# Side-chain swaps in a minibinder for a dinitrogenase iron-molybdenum cofactor biosynthesis protein

The target was a dinitrogenase iron-molybdenum cofactor biosynthesis protein, or possibly one domain of it.

Target sequence: MKICVTATGPGLEAPADPRFGRCAYFVIVDVDTMVAESISNSSASAASGAGIQAAQTIANAGAAALITGNIGPNAAETLKAAGVKVYLASGGTVREAVERFKKGELTETSSASVQPHSGMGRGGGRGGGRGGGRGQGGQNR

Starting binder sequence: SEEEKRELRKIKMEIIKILLRIENALRNEVDKTNLSEGTKERIKEEITKIISVFLQIVNDVFAVLLQ

Modelled complex:
Amino acid sequence: MKICVTATGPGLEAPADPRFGRCAYFVIVDVDTMVAESISNSSASAASGAGIQAAQTIANAGAAALITGNIGPNAAETLKAAGVKVYLASGGTVREAVERFKKGELTETSSASVQPHSGMGRGGGRGGGRGGGRGQGGQNR
Amino acid sequence: SEEEKRELRKIKMEIIKILLRIENALRNEVDKTNLSEGTKERIKEEITKIISVFLQIVNDVFAVLLQ
């Protein structure tokens, strides 16, 4: 099983990058072997569509899951259509993100991290009567 | 209506899935050729760029429809 972590540089020891479409690297890790392949993000400087192009890149690389800090709605939809599950996490290295994923410590998001009343942590102030941002079931924000 | 918007989101998702299947099929056809690996990768990159344009158009159209 291969998973992708957005990163600021190549390899397992690179810091995770919270940005999806504008990150410097996609680090593709086989979770069984811990072998990593690092892909420079050629769409990071795109005028538009960087998130969609990033989603196509990781789907074409065969990733079954993505770990990133933030993701836009169009990119999230594209990944969902490709069958790539999205997990939100922040901080640490690529290796640490993969280890948290393997331990089941990350929660799959069903939507973009930039929903109107969602954000990192609890989603800012309480919005109207919709879930997300805060995490259903105790998800970190 | 919210029910109509829900149906529009379903249609959008199906279109995106179709476009991604087309991309995959085209990239696979390139891999079957006798072209060099460098040439194959260049063609596959152009296929992905073309599909990216269609995905962006789909997003723009449905952004208007879902307002």

All structures and outcomes described here came from model predictions, and none was measured in an experiment.

## Trial 1: Phe54Pro + Val58Thr

Phe54Pro + Val58Thr gave a far poorer predicted binder than the starting design, which remained the template (the best design so far). Neither residue, both in the binder's second helix, had steadily touched the target, yet the variant could not be placed reliably. Proline interrupts helical hydrogen bonding and threonine is more polar than valine, so the binder's own fold may have suffered.

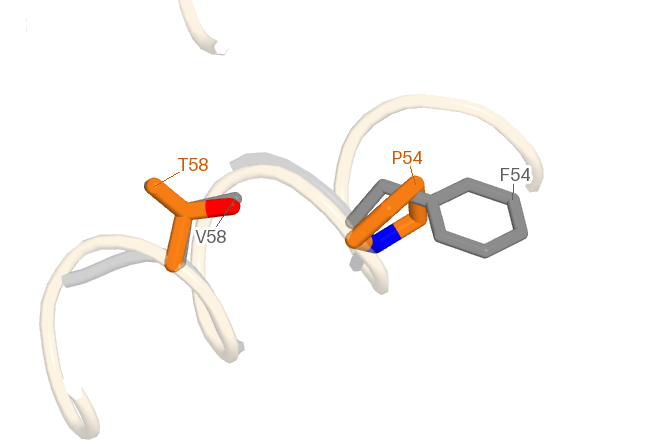
Phe54Pro + Val58Thr overlaid on the earlier pose, with old side chains gray, new ones orange, and no target residue (otherwise blue) near enough to draw. Only one of the repeated predictions is pictured each time, with dashes for its possible hydrogen bonds; only those that persist from model to model count as bonds in the text.

## Trial 2: Ile16Asp + Lys17Arg

With Ile16Asp + Lys17Arg, the modelled interface deteriorated sharply. Both original residues, in the binder's first helix, had rested against target Ala81, and no dependable pose survived the swaps. An alanine methyl group offers nothing to a carboxylate, making aspartate a plausible culprit, although arginine could have contributed.

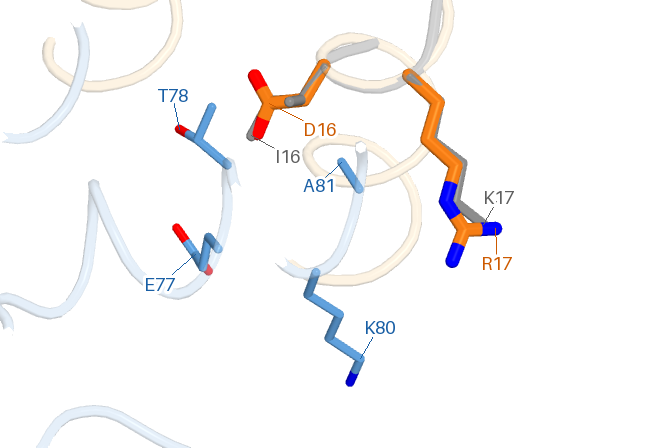
Ile16Asp + Lys17Arg overlaid on the earlier pose, beside target Glu77, Thr78, Lys80 and Ala81.

## Trial 3: Leu55Met + Gln56Arg

Leu55Met + Gln56Arg made a much poorer predicted binder. In the second helix, binder Leu55 had packed against target Ile52 and Gln56, while binder Gln56 had hydrogen-bonded to target Ser48 and touched Gly49. The variant's placement was uncertain. Perhaps a long, charged arginine fitted badly against that loop, or flexible methionine packed less well than leucine.

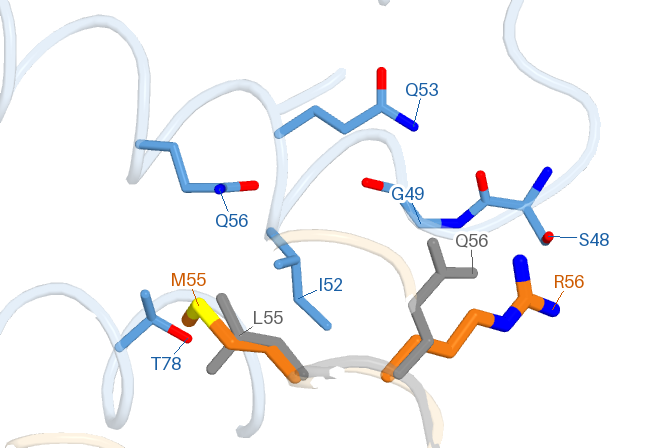
Leu55Met + Gln56Arg overlaid on the earlier pose, with target Ser48, Gly49, Ile52, Gln53, Gln56 and Thr78.

## Trial 4: Arg27His + Thr48His

The modelled interface deteriorated greatly after Arg27His + Thr48His. In the first helix, binder His27 lost arginine's contact with target Asn60. In the second, binder His48 kept threonine's packing and backbone hydrogen bond with target Gln56, and also reached Thr57 and hydrogen-bonded to the backbone of Gln53.

Elsewhere, binder Leu20 left target Thr78 and Ala81, and binder Gln56 lost its bond to target Ser48. The local gains apparently did not offset these losses.

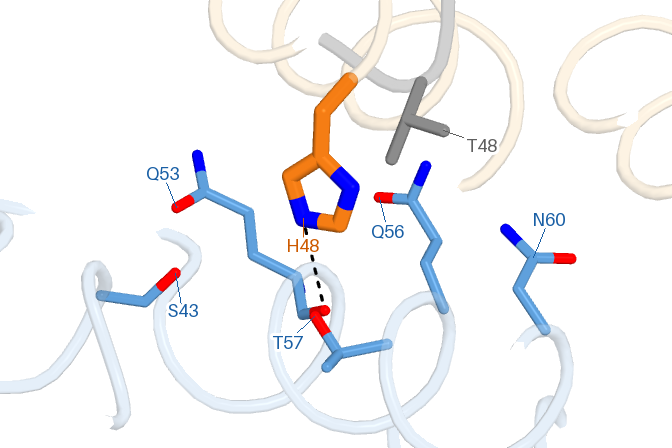
Thr48His among target Ser43, Gln53, Gln56, Thr57 and Asn60.

## Trial 5: Arg27Tyr + Gln56Ser

Arg27Tyr + Gln56Ser also produced a far poorer predicted binder. It adopted a different pose, in which binder Tyr27 met target Ile52 and hydrogen-bonded to Asn74, whereas arginine had lain against Asn60. Binder Ser56 had no lasting contact. Removing both original contacts may have let the binder settle in a less favorable position.

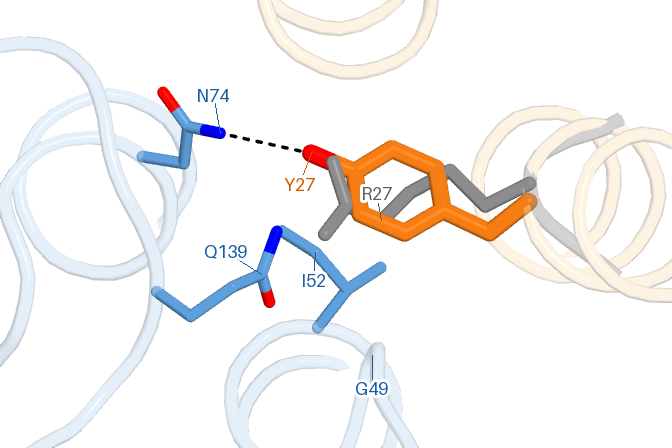
Arg27Tyr with the old binder overlaid on the new pose, near target Gly49, Ile52, Asn74 and Gln139.

## Trial 6: Leu55Ile + Asn59Asp

Under Leu55Ile + Asn59Asp, the modelled interface deteriorated severely. Binder Leu55 had contacted target Ile52 and Gln56, and Asn59, a helical turn along, had contacted target Asn74. No credible pose emerged. Isoleucine preserved the hydrophobic character, whereas aspartate introduced a negative charge near target Glu77, so repulsion was one possible cause.

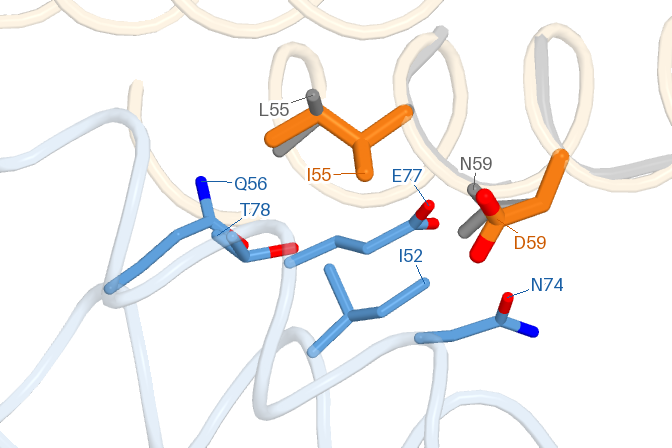
Leu55Ile + Asn59Asp overlaid on the earlier pose, facing target Ile52, Gln56, Asn74, Glu77 and Thr78.

## Trial 7: Met13Asp + Lys17Leu

The Met13Asp + Lys17Leu variant was a much poorer predicted binder. In the first helix, Met13 had lain across target Lys80 and Ala81, with binder Lys17 also against Ala81. The variant had no trustworthy placement. Aspartate could in principle pair with the target's lysine, but it probably could not replace methionine's long nonpolar surface. The leucine's effect was not separable.

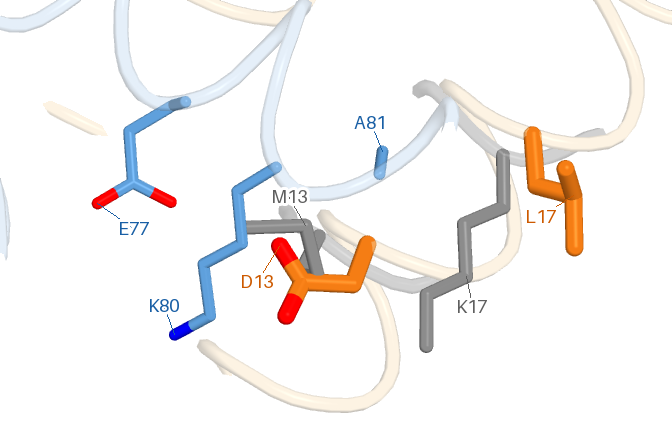
Met13Asp + Lys17Leu beside target Glu77, Lys80 and Ala81.

## Trial 8: Lys12Arg + Gln56Arg

Lys12Arg + Gln56Arg caused a large deterioration of the modelled interface. Binder Lys12, in the first helix, had formed a salt bridge with target Glu77, and arginine retained the necessary charge. Even so, the pose became unreliable. As in trial 3, arginine replaced the glutamine facing target Ser48 and Gly49, which cast suspicion on that swap without isolating it.

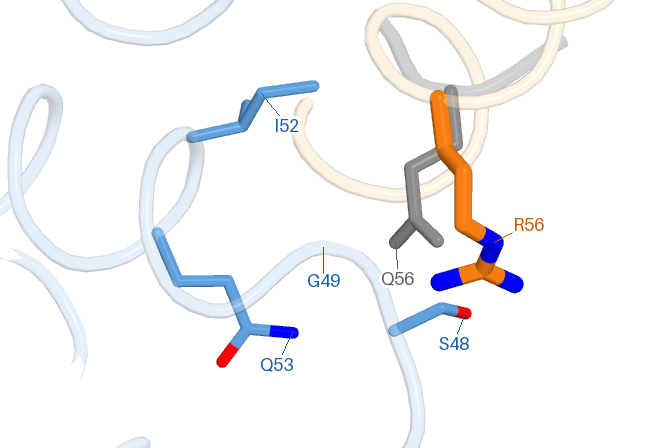
Gln56Arg near target Ser48, Gly49, Ile52 and Gln53.

## Trial 9: Ile16Leu + Asn24Arg

Ile16Leu + Asn24Arg yielded a better predicted binder, which became the template. Binder Leu16 leaned on target Glu77, where isoleucine had met Ala81. Position 24, also in the first helix, had no steady contact before or after, and binder Gln56 lost its hydrogen bond to target Ser48.

The contacts did not clearly explain the gain. Both new residues favor helices more than those they replaced, which may have helped.

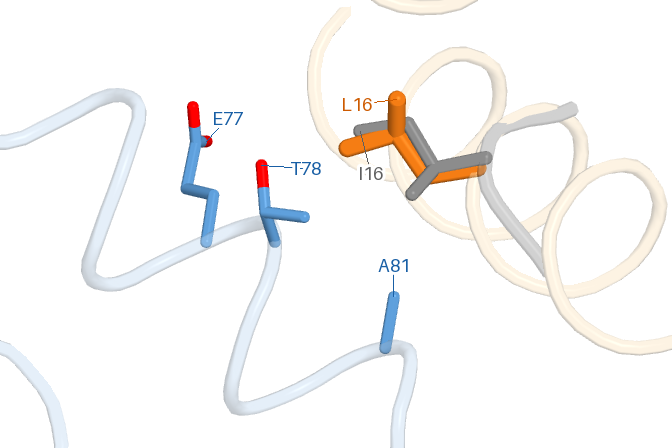
Ile16Leu against target Glu77, Thr78 and Ala81.

## Trial 10: Ser52Asn + Asn59Asp

Relative to the new template, Ser52Asn + Asn59Asp was a far poorer predicted binder. In the second helix, binder Asn52 preserved serine's hydrogen bond to target Gln56, but Asp59 abandoned target Ile52 and Asn74 and only grazed Ser48.

The pose shifted. Binder Leu16 and Leu20 reached target Ile52, and binder Lys17 reached Glu77, while Lys12 lost its salt bridge and Met13 left target Glu77 and Lys80. Together with trial 6, this suggested that aspartate suited position 59 badly.

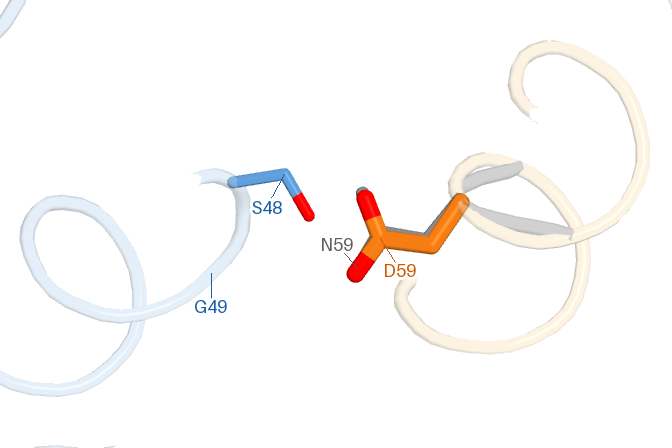
Asn59Asp with the old binder overlaid on the new pose, near target Ser48 and Gly49.

## Trial 11: Lys17Gln + Glu23Tyr

The modelled interface deteriorated with Lys17Gln + Glu23Tyr. Binder Gln17 still touched target Ala81. Further along the first helix, Glu23 had hydrogen-bonded to target Gln56 and Asn60, whereas tyrosine merely packed against Gln56. Binder Ser52 also lost its bond to that glutamine, and Met13 left target Glu77. New packing on target Ala81 and Gln53 seemingly could not replace the polar network.

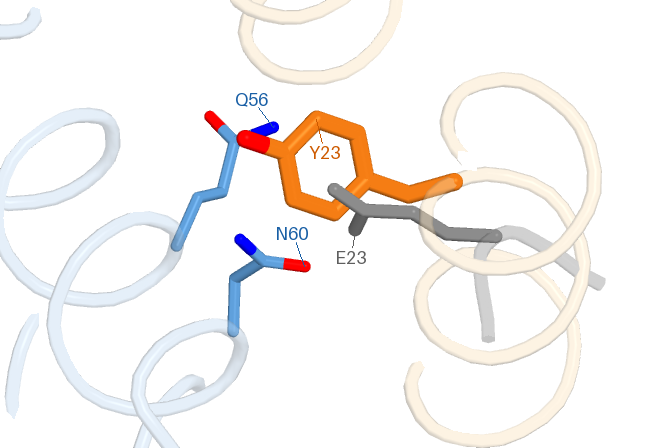
Glu23Tyr beside target Gln56 and Asn60.

## Trial 12: Gln56Leu + Val61Ile

With Gln56Leu + Val61Ile, the modelled interface improved, and both swaps entered the template. Binder Leu56 only brushed target Gly49 and Ile52, as glutamine had. Position 61, later in the second helix, still had no steady contact, and binder Asn59 lost its packing on target Asn74. These contacts left the gain unexplained, though a more stable binder helix was conceivable.

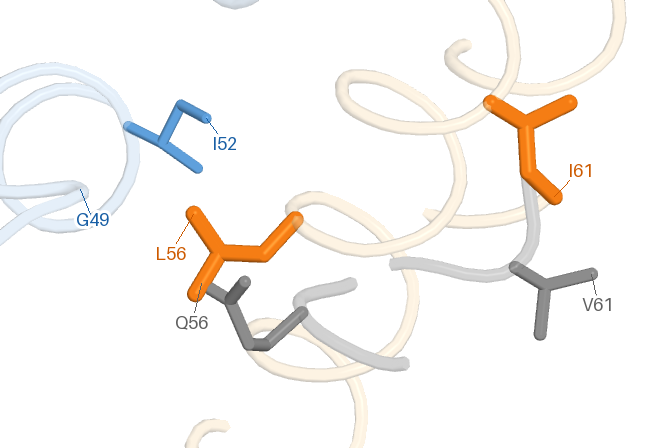
Gln56Leu + Val61Ile with target Gly49 and Ile52.

## Trial 13: Leu16Trp + Leu56Met

Leu16Trp + Leu56Met gave a much poorer predicted binder. Binder Trp16 extended beyond target Glu77 to Ile52 and Thr78, and Met56 settled against target Gly49, while binder Lys12 stopped packing on Glu77. The bulky indole may have crowded the interface. Touching more of the target did not ensure a better fit.

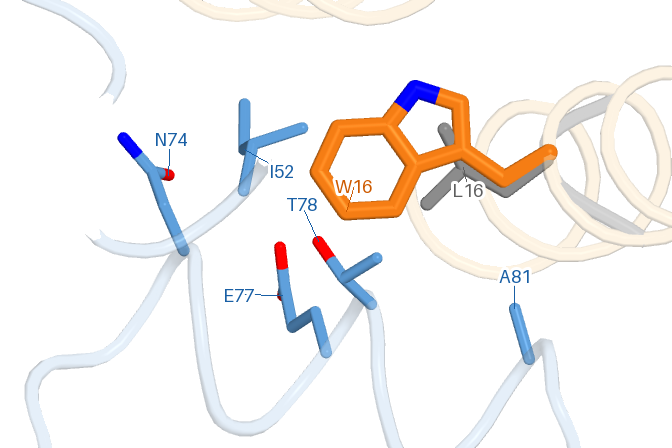
Leu16Trp among target Ile52, Asn74, Glu77, Thr78 and Ala81.

## Trial 14: Leu16Met + Lys17Gln

After Leu16Met + Lys17Gln, the modelled interface deteriorated drastically. Binder Leu16 and Lys17 had rested on target Glu77 and Ala81 respectively, and the variant could not be positioned with confidence. Gln17 had kept its contact in trial 11, so the more flexible methionine, or the combination, may have been responsible.

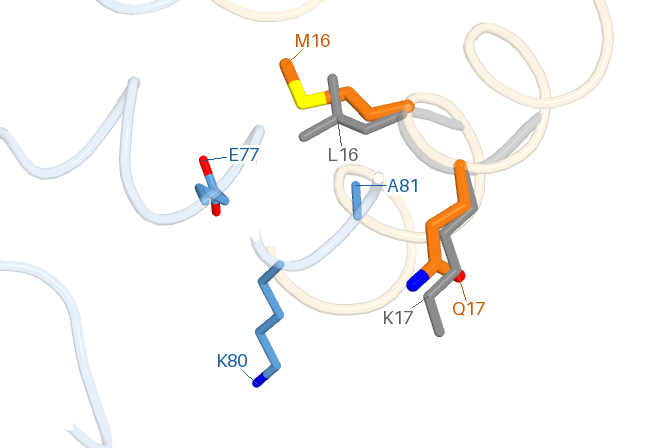
Leu16Met + Lys17Gln overlaid on the earlier pose, near target Glu77, Lys80 and Ala81.

## Trial 15: Leu55Ile + Asn59Phe

Leu55Ile + Asn59Phe made a better predicted binder and was carried forward as the template. Binder Ile55 kept leucine's contacts with target Ile52 and Gln56. Phe59 packed against target Ile52, Asn74 and Glu77, which asparagine had only skimmed. Binder Glu23 gained packing on target Gln56, and Leu56 on Gly49, although Lys12 lost its packing on Glu77.

The aromatic ring plausibly filled space between target helices, covering an isoleucine and the carbon portions of polar side chains.

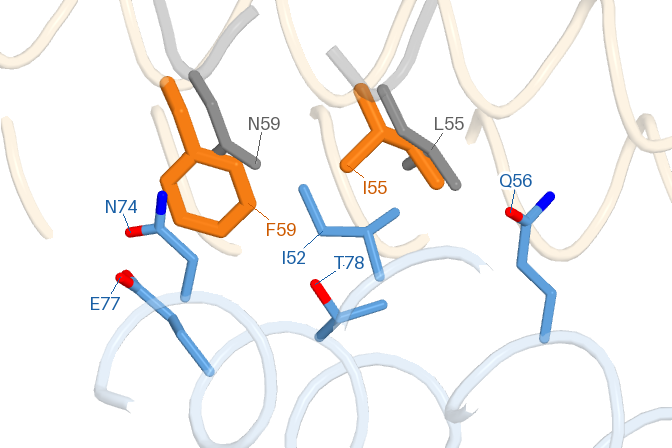
Leu55Ile + Asn59Phe facing target Ile52, Gln56, Asn74, Glu77 and Thr78.

## Trial 16: Lys12Ile + Leu20Gln

A far poorer predicted binder resulted from Lys12Ile + Leu20Gln. Isoleucine could not reproduce binder Lys12's salt bridge to target Glu77, and glutamine put a polar amide where binder Leu20 had covered target Ala81 and Ala82. Either mismatch in the first helix could explain why no convincing pose remained.

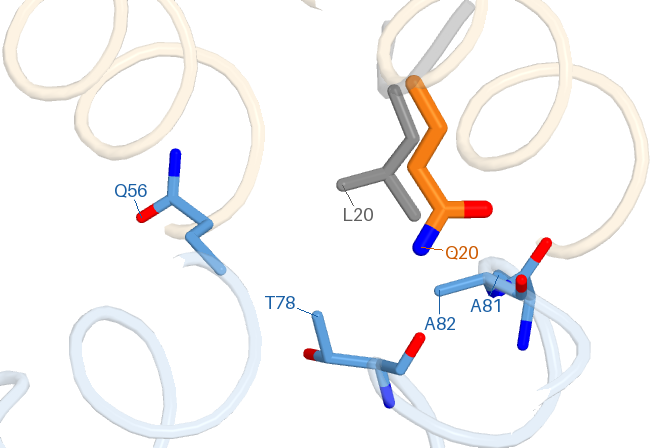
Leu20Gln overlaid on the earlier pose, with target Gln56, Thr78, Ala81 and Ala82.

## Trial 17: Ile55Leu + Asp60Glu

Ile55Leu + Asp60Glu left the modelled interface essentially level, and the template was kept. Leucine contacted target Ile52 and Gln56 just as isoleucine had, binder position 60 in the second helix stayed without steady contact, and binder Leu20 picked up target Thr78. The apparent tolerance at position 55 pointed to Phe59 as the likelier source of the gain in trial 15.

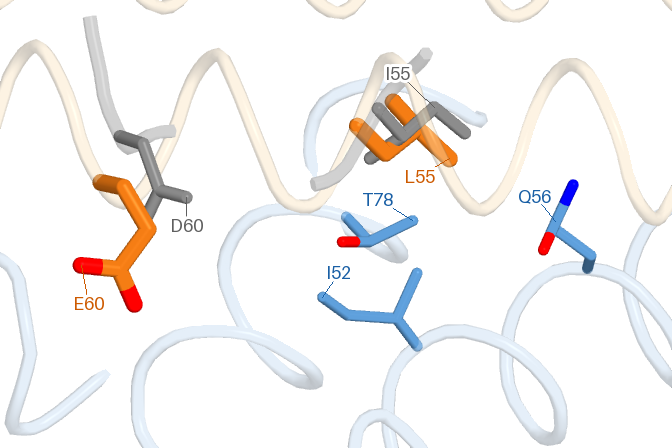
Ile55Leu + Asp60Glu with target Ile52, Gln56 and Thr78.

## Trial 18: Glu45Asp + Leu56Gln

Glu45Asp + Leu56Gln was a comparable predicted binder and did not replace the template. Neither acid at binder position 45, in the second helix, steadily touched the target. Binder Gln56 retained target Ile52 but lost Gly49, while binder Lys12 and Leu20 gained packing on target Glu77 and Thr78 respectively. Leucine at position 56 thus seemed dispensable in this background.

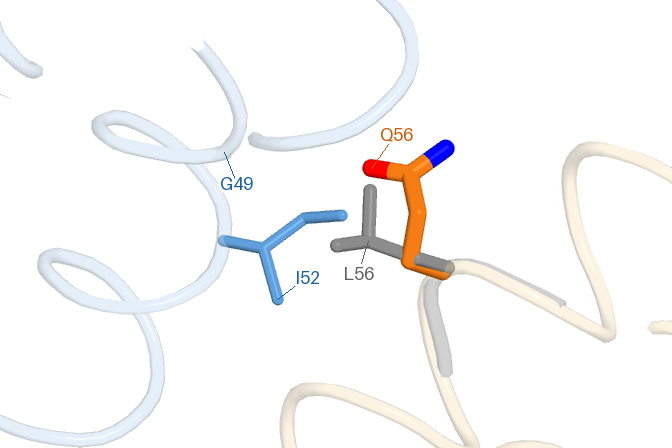
Leu56Gln beside target Gly49 and Ile52.

## Trial 19: Glu23Asp + Ile51Asp

The modelled interface deteriorated with Glu23Asp + Ile51Asp, so the template stood. Binder Asp23 kept the hydrogen bonds to target Gln56 and Asn60 but lost glutamate's packing on Gln56. In the second helix, Asp51 hydrogen-bonded to that same glutamine, which isoleucine had scarcely reached.

Binder Thr48 lost its backbone bond to target Gln56, while binder Ser52 bonded to target Gln53 and Leu20 reached Thr78. Clustering acids, and losing a hydrophobic residue between them and the binder's core, may have outweighed the additions.

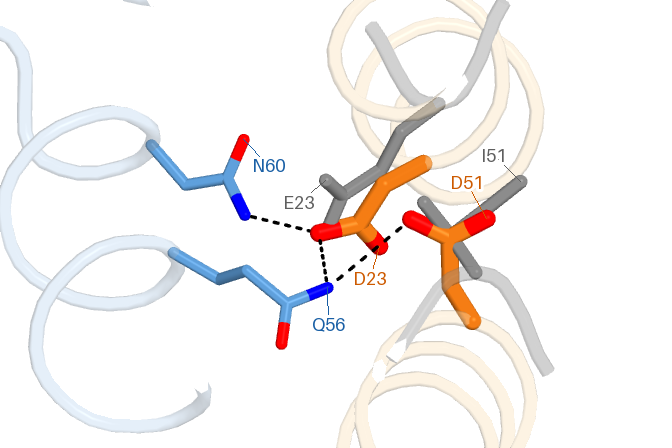
Glu23Asp + Ile51Asp near target Gln56 and Asn60.

## The final design

The best design was the template from trial 15, carrying Ile16Leu + Asn24Arg + Leu55Ile + Gln56Leu + Asn59Phe + Val61Ile. It was a far better predicted binder than the start, with a confidently modelled interface.

Final binder sequence: SEEEKRELRKIKMEILKILLRIERALRNEVDKTNLSEGTKERIKEEITKIISVFILIVFDIFAVLLQ

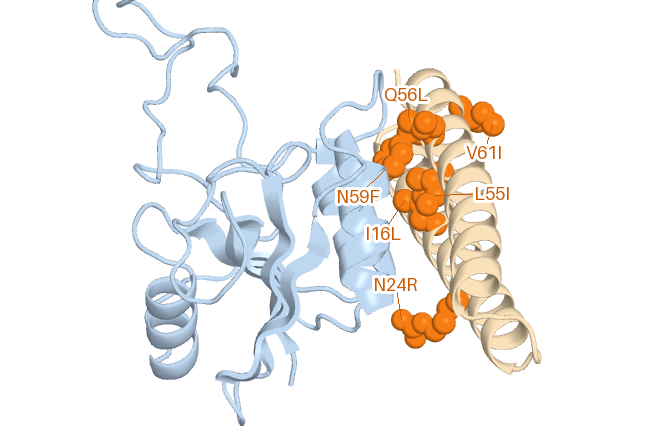
The final complex, with the target pale blue, the binder pale orange and side chains that differ from the start as orange spheres.

## What this target wants from a binder

Along the binder's first helix, the predictions favored Lys12 pairing with target Glu77, and nonpolar Met13, Leu16 and Leu20 covering the target helix from Glu77 to Ala82, with Lys17 resting on Ala81. Around target Gln56 and Asn60, they favored a polar network of binder Glu23, Ser52 and the Thr48 backbone, with Arg27 alongside.

On the second helix, they favored leucine or isoleucine at binder position 55, leucine or glutamine at 56, and phenylalanine at 59, all gathered around target Ile52.

Since swaps came in pairs, individual blame remained an inference. The predictions argued against aspartate at binder position 59 and arginine at 56, each seen with different partners. More tentatively, they disfavored acids at 13, 16 and 51, tryptophan or methionine at 16, a polar residue at 20, replacing Glu23 or Arg27, and proline within a helix.